The starting design is an antibody Fv that sits across a helix, a strand and the neighbouring loops of its target, the bacterial S4 domain-containing protein YaaA.

Target: MTKINTDYITLGQLLKIENIVGSGGEVKLIINSLDILVNGVKENRRGRKLYPNDLIEINGQKFTIEK

Starting design: VH: QVQLVQSGAEVKKPGASVKVSCKASGYTSFYYKFNWMRQAPGQGLEWMGWILPFRGYTTYADKFQGRVTFTLDTSISTAYMELSRLRSDDTAVYYCARGKNPRTNSLDYWGQGTLVTVSS VL: DVVMTQSPLSLPVTLGQPASISCRSSQSLLSSSGDLLLHWYLQKPGQSPQLLIYLASNRASGVPDRFSGSGSGTDFTLKISRVEAEDVGVYYCMQAYYPSRTFGQGTKLEIK

Structure prediction before any mutation:
């Protein structure tokens, strides 16, 4: 469960917040090498907006966004 | 230039384990998955999983979960696949392959294959 | 797991004639960016598989333009406009959309 203070966060921000990558530069390099589904749909865009109650799966690990 | 070279053929008894190596050269392997496949005699290709040198992330196909382990030696650009508790139906050619592009996950370079024979 | 179904499984073809191979996925392979994460491989006799088509329609490096691929979210086709002797082998589709990758059963192309 990832808590946010804004209306949304981006996929790139989630990867950093959850320590899946170490920096914003790493996001750009690695995002396509991760197996990412957002609400069951394959996603590789770091700018993808994630809203409360979205379900994100990264290499089989599940994350939920909560305000 | 890009090359994946696998270890040689192995003959094993049921119950044993086997460890196949896959050495990458001609590219920077840190951000490219090492995928593992096998092909039993006269059969189709079967995906076993992958390992990503970046942080060592792995995915294993459900069929092999609990029996297969992927490891790395990044100092020599080499990935390993270890399959335990071997059975006769594990007899196959085992392949490693590189993802062509981090975005696509296509398998553009393949190793030469490693025949593993499991017989009593 | 996503089931990949190829047809035909055996494809005898006369040299110089066209050939077509179908691959059907039990789930959509269309990403949010519009990519179709479906790839084709050719395994020639006695060789490792080699990438033929990636993202449904893009030829891999060195693949002749007589090979083409097309498809939609679940239905994909590989076409060879004029079959040559070197095209003999087994053709596999593979989905790379879901974490657990899956191959089709293979289509064996032979010259009759």

Binder residues carry H: for the heavy chain or L: for the light chain, and are numbered sequentially along each chain rather than by an antibody scheme. Residues without a prefix belong to the target.

H:Tyr31, H:Leu52, H:Phe54 and H:Pro102 cover the helix from Glu26 to Ser33, while H:Arg55 and H:Tyr57 reach the loop around Ile20. H:Lys33, H:Trp50 and L:Arg101 converge on Asp35 in the strand, and the light chain extends over Leu37 and the Lys42 loop.

Each mutant is compared with its parent, the best design so far. Every structure and verdict here is a computer model's reading of the interface, and none is a laboratory measurement.

What does L:Ser32Tyr do in CDR-L1?

Prediction: The mutant ranks about level with the parent, which stays. Serine hydrogen-bonds to Glu43 and the Lys42 backbone, whereas tyrosine lies against Arg45, and L:Leu37 now meets Lys42. The added packing may offset the lost polar contacts.

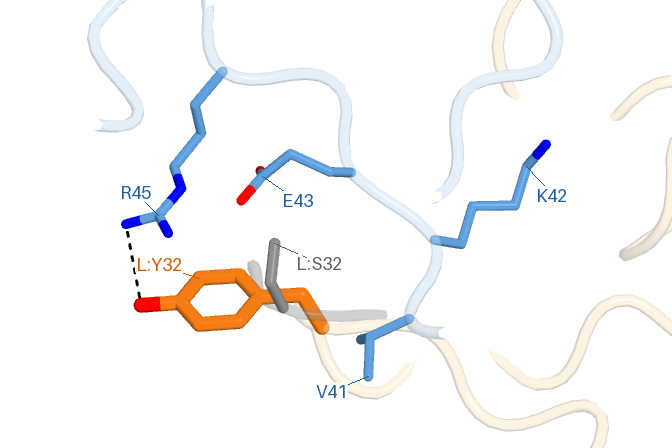
L:Ser32Tyr near Lys42, Glu43 and Arg45, with the old side chain gray, the new one orange and target residues blue. These views use one predicted model apiece and draw its polar contacts as dashes; a bond that most other predictions lack is treated as absent in the text.

How does H:Arg55Tyr fare in CDR-H2?

Prediction: It underperforms in silico. Arginine hydrogen-bonds to the backbone of Asn19 and Ile20 and rests on Val21. The mutant cannot be placed reliably, but a rigid ring with one hydroxyl is plausibly a poor substitute for a flexible side chain rich in hydrogen-bond donors.

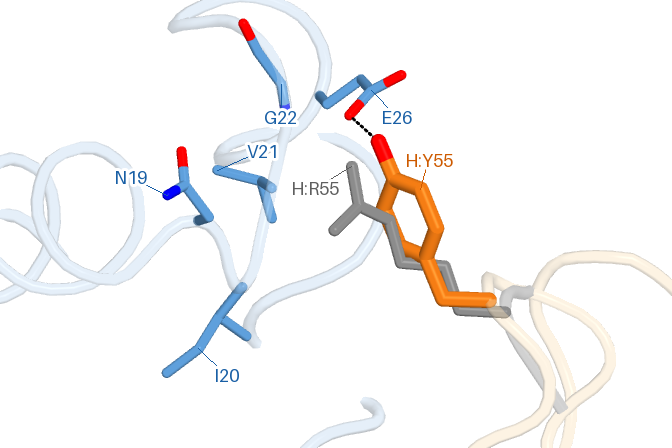
H:Arg55Tyr beside Asn19, Ile20 and Val21.

What about H:Arg55Phe + H:Pro102Ser, spanning CDR-H2 and CDR-H3?

Prediction: This pair is a poorer predicted binder. Phenylalanine cannot supply arginine's hydrogen bonds, and serine offers less nonpolar surface than the proline lying on Asn32 and Ser33. With no dependable model of the complex and two replacements at once, we cannot divide the blame.

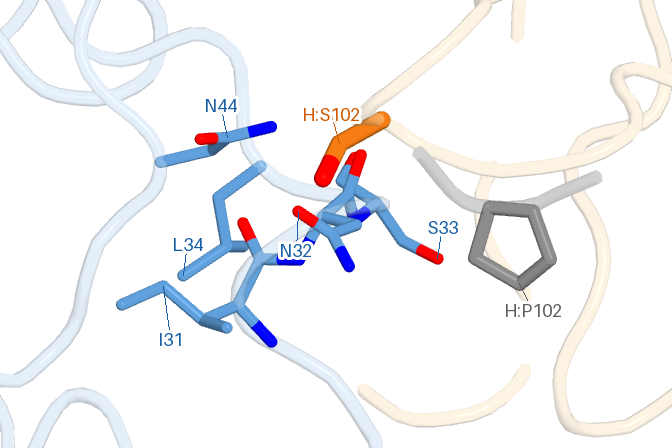
H:Pro102Ser laid onto the parent's pose, near Asn32 and Ser33.

Suppose we make L:Tyr97Leu in CDR-L3: what follows?

Prediction: The mutant ranks worse. Tyrosine spreads over Leu37, Val41 and Lys42 and hydrogen-bonds to the Lys42 backbone. Where leucine would sit is uncertain, but it has neither ring nor hydroxyl, suggesting that hydrophobicity alone is not enough here.

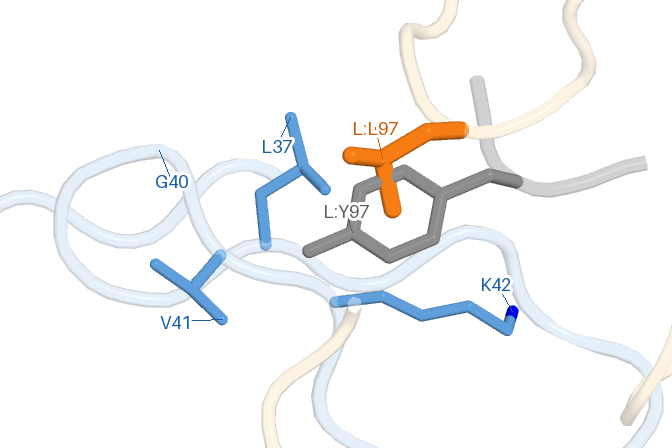
L:Tyr97Leu with Leu37, Val41 and Lys42.

Two positions along, what comes of L:Pro99Val?

Prediction: It outperforms the parent in silico and takes its place. Proline only grazes Asp35, Leu37 and Glu57, while valine settles against Asp35 and Asn59. Elsewhere, L:Leu37 gains contact with Lys42. The branched side chain probably fills this space better, and removing proline's backbone constraint may also help.

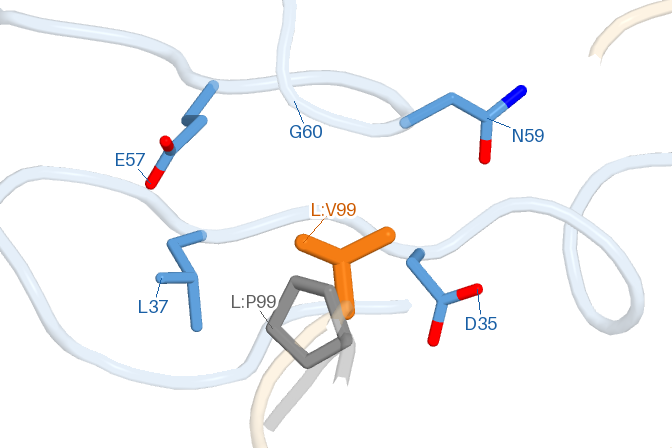
L:Pro99Val among Asp35, Leu37, Glu57 and Asn59.

On this new parent, how does H:Lys33Val + L:Ser31Tyr do?

Prediction: We expect a much weaker binder. In CDR-H1, lysine forms a salt bridge with Asp35 and hydrogen-bonds to the Ser33 backbone, which valine's side chain cannot do. In CDR-L1, tyrosine adds bulk where serine meets Lys42. Either change could be costly, and the mutant's placement is too uncertain to tell.

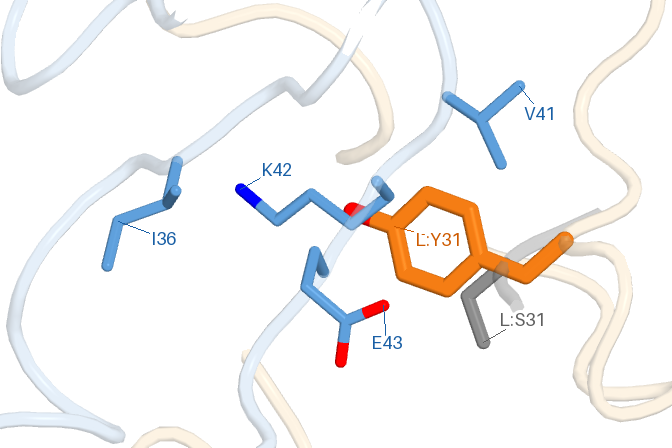
L:Ser31Tyr superimposed on the parent's pose, by Val41, Lys42 and Glu43.

What happens with H:Pro102Tyr in CDR-H3?

Prediction: The ranking hardly moves, so proline stays. Proline contacts Asn32 in this parent, and so does tyrosine. There seems to be room for the larger ring, but no new partner for it.

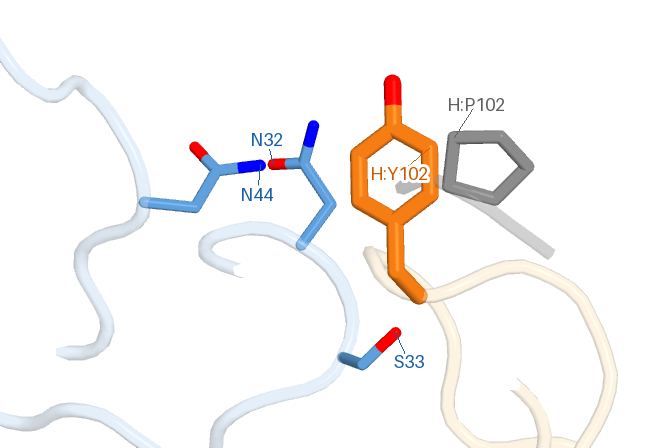
H:Pro102Tyr next to Asn32, Ser33 and Asn44.

Back in CDR-H2, where does H:Arg55Gln land?

Prediction: It ranks worse than the parent. No trustworthy structure shows whether arginine's hydrogen bonds to the Asn19 and Ile20 backbone are replaced. Glutamine can donate such bonds but is shorter and neutral, so reach or charge may matter.

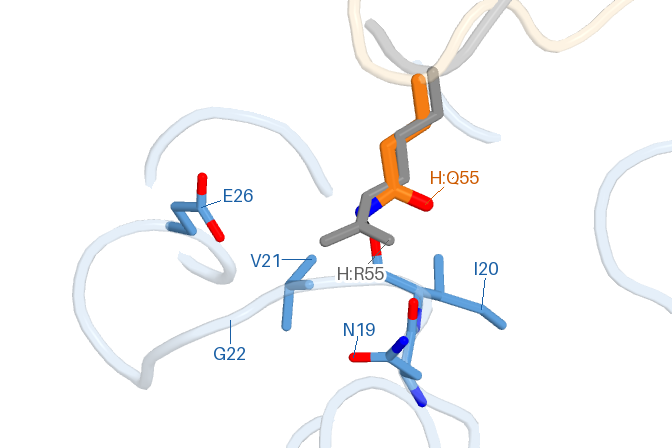
H:Arg55Gln with Asn19, Ile20 and Glu26.

And if the replacement is H:Arg103Tyr, in CDR-H3?

Prediction: This is a far better predicted binder, and it becomes the parent. Arginine merely brushes Asn32 and Asn44, whereas tyrosine packs against them. A flat ring can lie along asparagine amides and has less flexibility to lose than arginine, which may explain the gain.

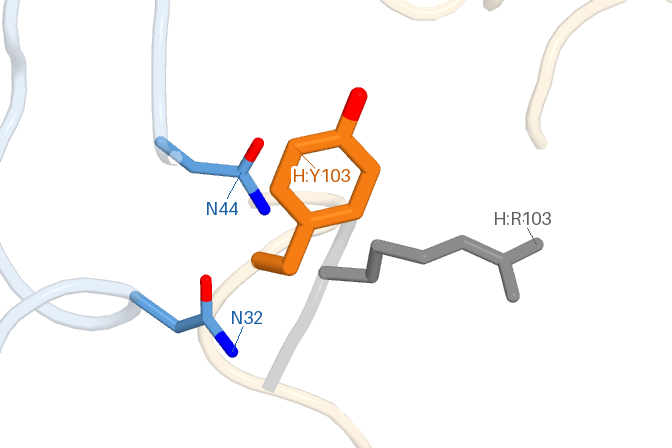
H:Arg103Tyr alongside Asn32 and Asn44.

What should we expect from L:Ser32Ala?

Prediction: It performs about the same in silico and is not kept. Alanine preserves the backbone-to-backbone hydrogen bond with Lys42 but gives up the hydroxyl's bonds to Lys42 and Glu43. Together with the earlier tyrosine, this suggests that the hydroxyl contributes little.

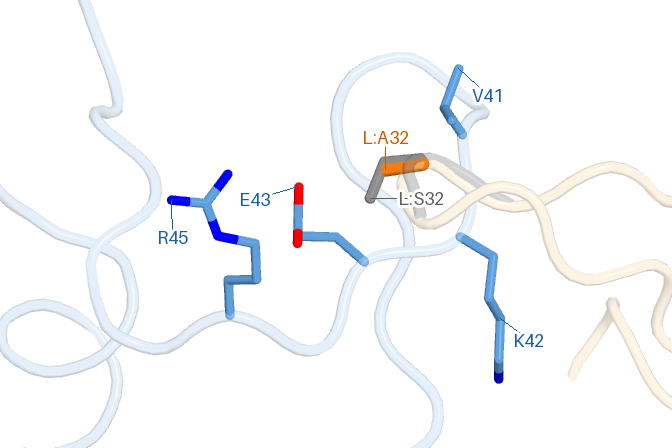
L:Ser32Ala beside Lys42 and Glu43.

How does H:Tyr31Gln + H:Leu52Thr, in CDR-H1 and CDR-H2, compare?

Prediction: The mutant ranks far worse. In the parent, tyrosine covers Leu29 and Ile30 and makes a backbone hydrogen bond to Ser33, while leucine leans on Ser33. Smaller, more polar residues probably cover the helix less well, although the new arrangement is unresolved and neither replacement is tested alone.

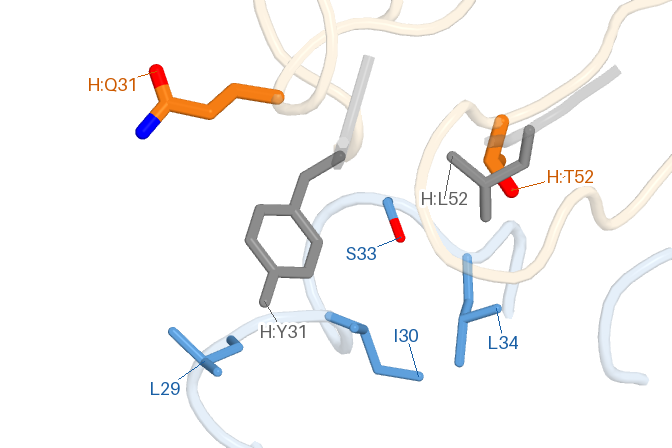
H:Tyr31Gln + H:Leu52Thr near Leu29, Ile30 and Ser33.

What does H:Tyr57Thr bring to CDR-H2?

Prediction: It underperforms heavily in silico. Tyrosine's hydrogen bond to the Ile20 backbone disappears, and threonine scarcely reaches Asn59. H:Trp50 and H:Asn105 also lose their hydrogen bonds to Asp35, H:Arg55 leaves Val21, and L:Arg101 comes close to the similarly charged Lys42. The cost may lie in this wider disturbance.

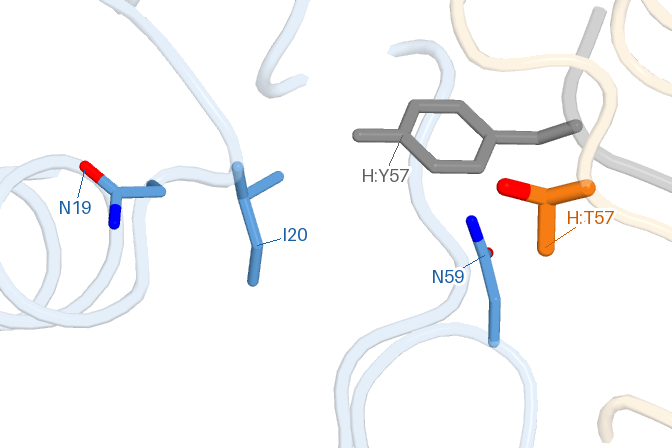
H:Tyr57Thr with Asn19, Ile20 and Asn59.

Returning to CDR-L3, what is the effect of L:Val99Arg?

Prediction: Expected binding is about unchanged, and valine remains. Valine touches Asp35 and Asn59, while arginine lies along Asn59 and Gly60 without forming a salt bridge to Asp35. One patch of packing apparently substitutes for another.

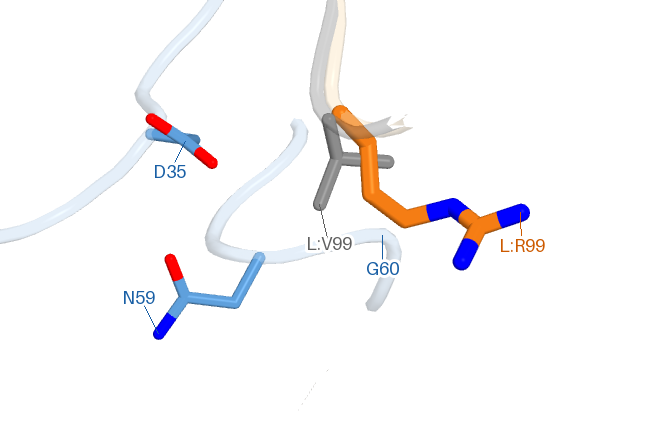
L:Val99Arg near Asp35, Asn59 and Gly60.

How does the parent respond to H:Arg55Leu?

Prediction: The result is a much poorer predicted binder. In this parent, arginine bonds to the Asn19 and Ile20 backbone, contacts Val21 and forms a salt bridge with Glu26. Leucine only rests on Ile20. H:Tyr57 trades its Ile20 hydrogen bond for contact with Asn59, H:Trp50 loses its bond to Asp35, H:Pro102 leaves Ser33, and L:Arg101 approaches the positive Lys42. Every replacement tried here is consistent with a need for arginine's combination of length, donors and charge.

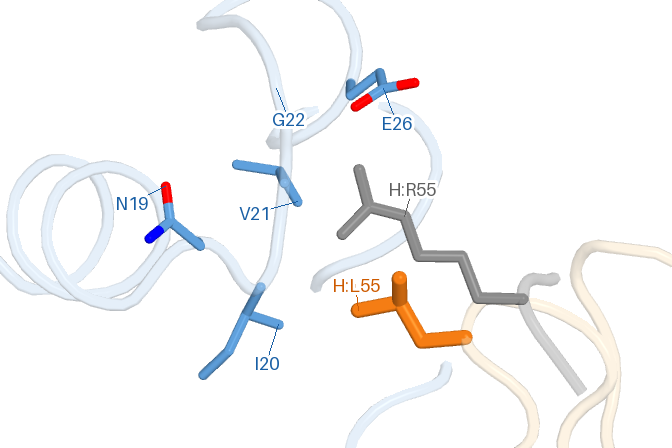
H:Arg55Leu among Asn19, Ile20, Val21 and Glu26.

What if we combine H:Leu52Ser + L:Tyr97Leu?

Prediction: The combination ranks far worse. H:Leu52 normally meets Ser33, and L:Tyr97 covers Leu37, Val41 and Lys42 while bonding to the Gly40 and Lys42 backbone. The mutant has no reliable modelled position. L:Tyr97Leu already hurts alone and the serine may add to that, though the parents differ.

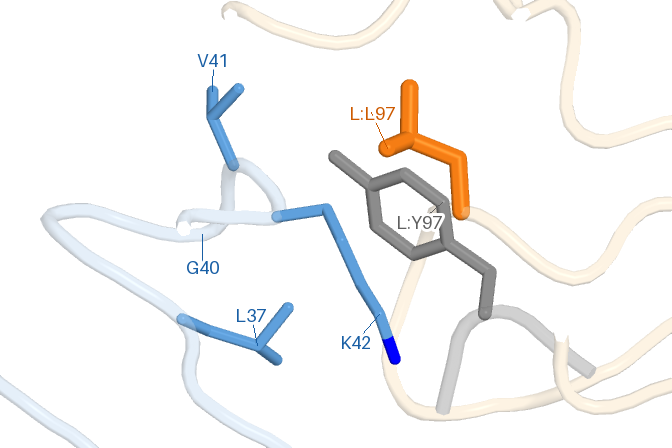
L:Tyr97Leu beside Leu37, Gly40, Val41 and Lys42.

Where would you place H:Tyr57Ile?

Prediction: It roughly ties with the parent, which is retained. Like threonine, isoleucine loses the Ile20 backbone bond and only skims Asn59, but elsewhere just the contact of H:Phe54 with Val21 goes. That hydrogen bond therefore looks dispensable. What tyrosine and isoleucine share, and threonine lacks, is substantial hydrophobic bulk, which may support the loop.

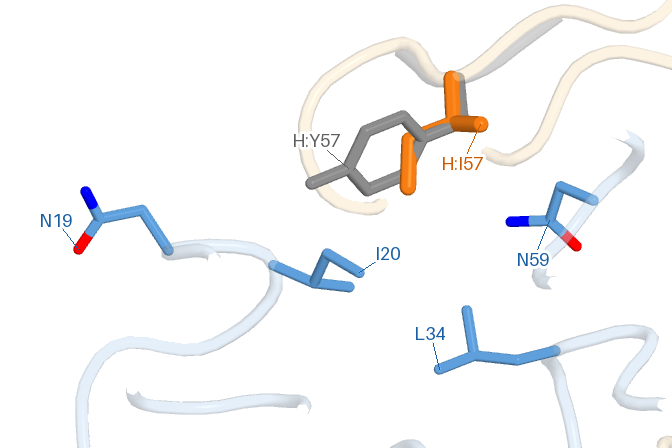
H:Tyr57Ile near Ile20, Leu34 and Asn59.

What does H:Trp50Arg do at the start of CDR-H2?

Prediction: It is expected to be a far weaker binder. Tryptophan hydrogen-bonds to Asp35 and lies against Asn59. Arginine makes a salt bridge with Asp35 and a hydrogen bond to Asn59, while H:Tyr103 adds a backbone bond with Asn32 and contact with Lys42. These contacts do not explain the result. Perhaps the ring's bulk is missed, or another positive charge is unwelcome near H:Lys33 and L:Arg101.

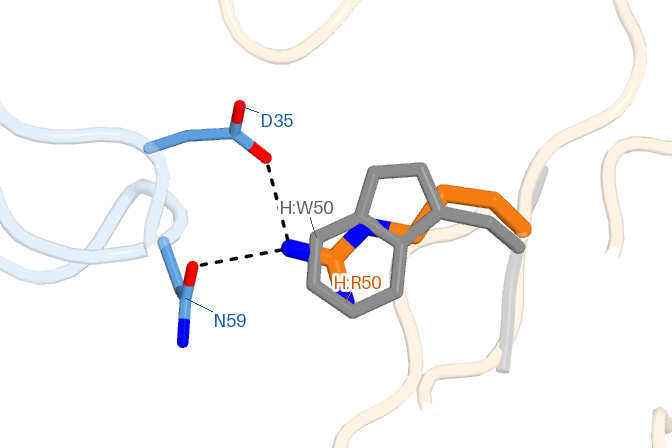
H:Trp50Arg with Asp35 and Asn59.

How does H:Asn105Ser + L:Leu37Tyr, in CDR-H3 and CDR-L1, turn out?

Prediction: The mutant ranks better and is carried forward. Serine gives up asparagine's hydrogen bond to Asp35 and keeps only a glancing contact, while tyrosine meets Lys42 as leucine does. A ring may suit lysine's long, positively tipped side chain, but the contacts show no clear gain and neither replacement can be credited alone.

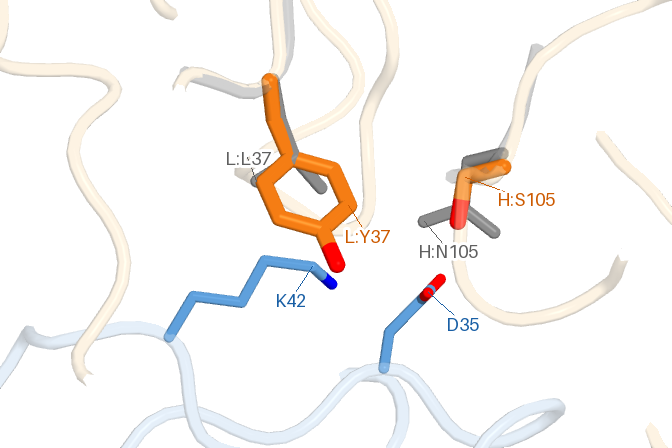
H:Asn105Ser + L:Leu37Tyr near Asp35 and Lys42.

That mutant is the best design overall. It carries H:Arg103Tyr + H:Asn105Ser + L:Leu37Tyr + L:Pro99Val, ranks far better than the start, and has a confidently predicted interface.

Final design: VH: QVQLVQSGAEVKKPGASVKVSCKASGYTSFYYKFNWMRQAPGQGLEWMGWILPFRGYTTYADKFQGRVTFTLDTSISTAYMELSRLRSDDTAVYYCARGKNPYTSSLDYWGQGTLVTVSS VL: DVVMTQSPLSLPVTLGQPASISCRSSQSLLSSSGDLYLHWYLQKPGQSPQLLIYLASNRASGVPDRFSGSGSGTDFTLKISRVEAEDVGVYYCMQAYYVSRTFGQGTKLEIK

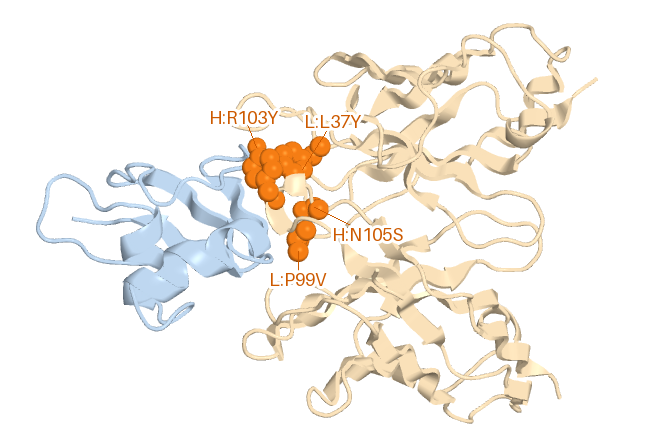
The whole final complex, with the target pale blue, the binder pale orange and side chains that differ from the start as orange spheres.

So what does this target want from a binder? Around Asp35, the predictions favor keeping the positive charges of H:Lys33 and L:Arg101 alongside the neutral ring of H:Trp50. At the Ile20 loop, they favor the long, charged donor H:Arg55 and a sizeable hydrophobic residue, tyrosine or isoleucine, at H:57. Along the helix, the best design retains the nonpolar cover of H:Tyr31, H:Leu52 and H:Phe54, although their separate contributions, like those of H:Lys33 and L:Arg101, are untested.

The predictions also reward close packing: tyrosine at H:103 against Asn32 and Asn44, and valine or arginine at L:99 against Asn59. The Lys42 loop is best served by L:Tyr97, joined by L:Tyr37 when paired with H:Ser105. L:32 and H:102 tolerate the single replacements tried without benefiting from them. The changes to avoid are a neutral residue at H:55, threonine at H:57, leucine at L:97 and arginine at H:50, even though that last one offers a salt bridge.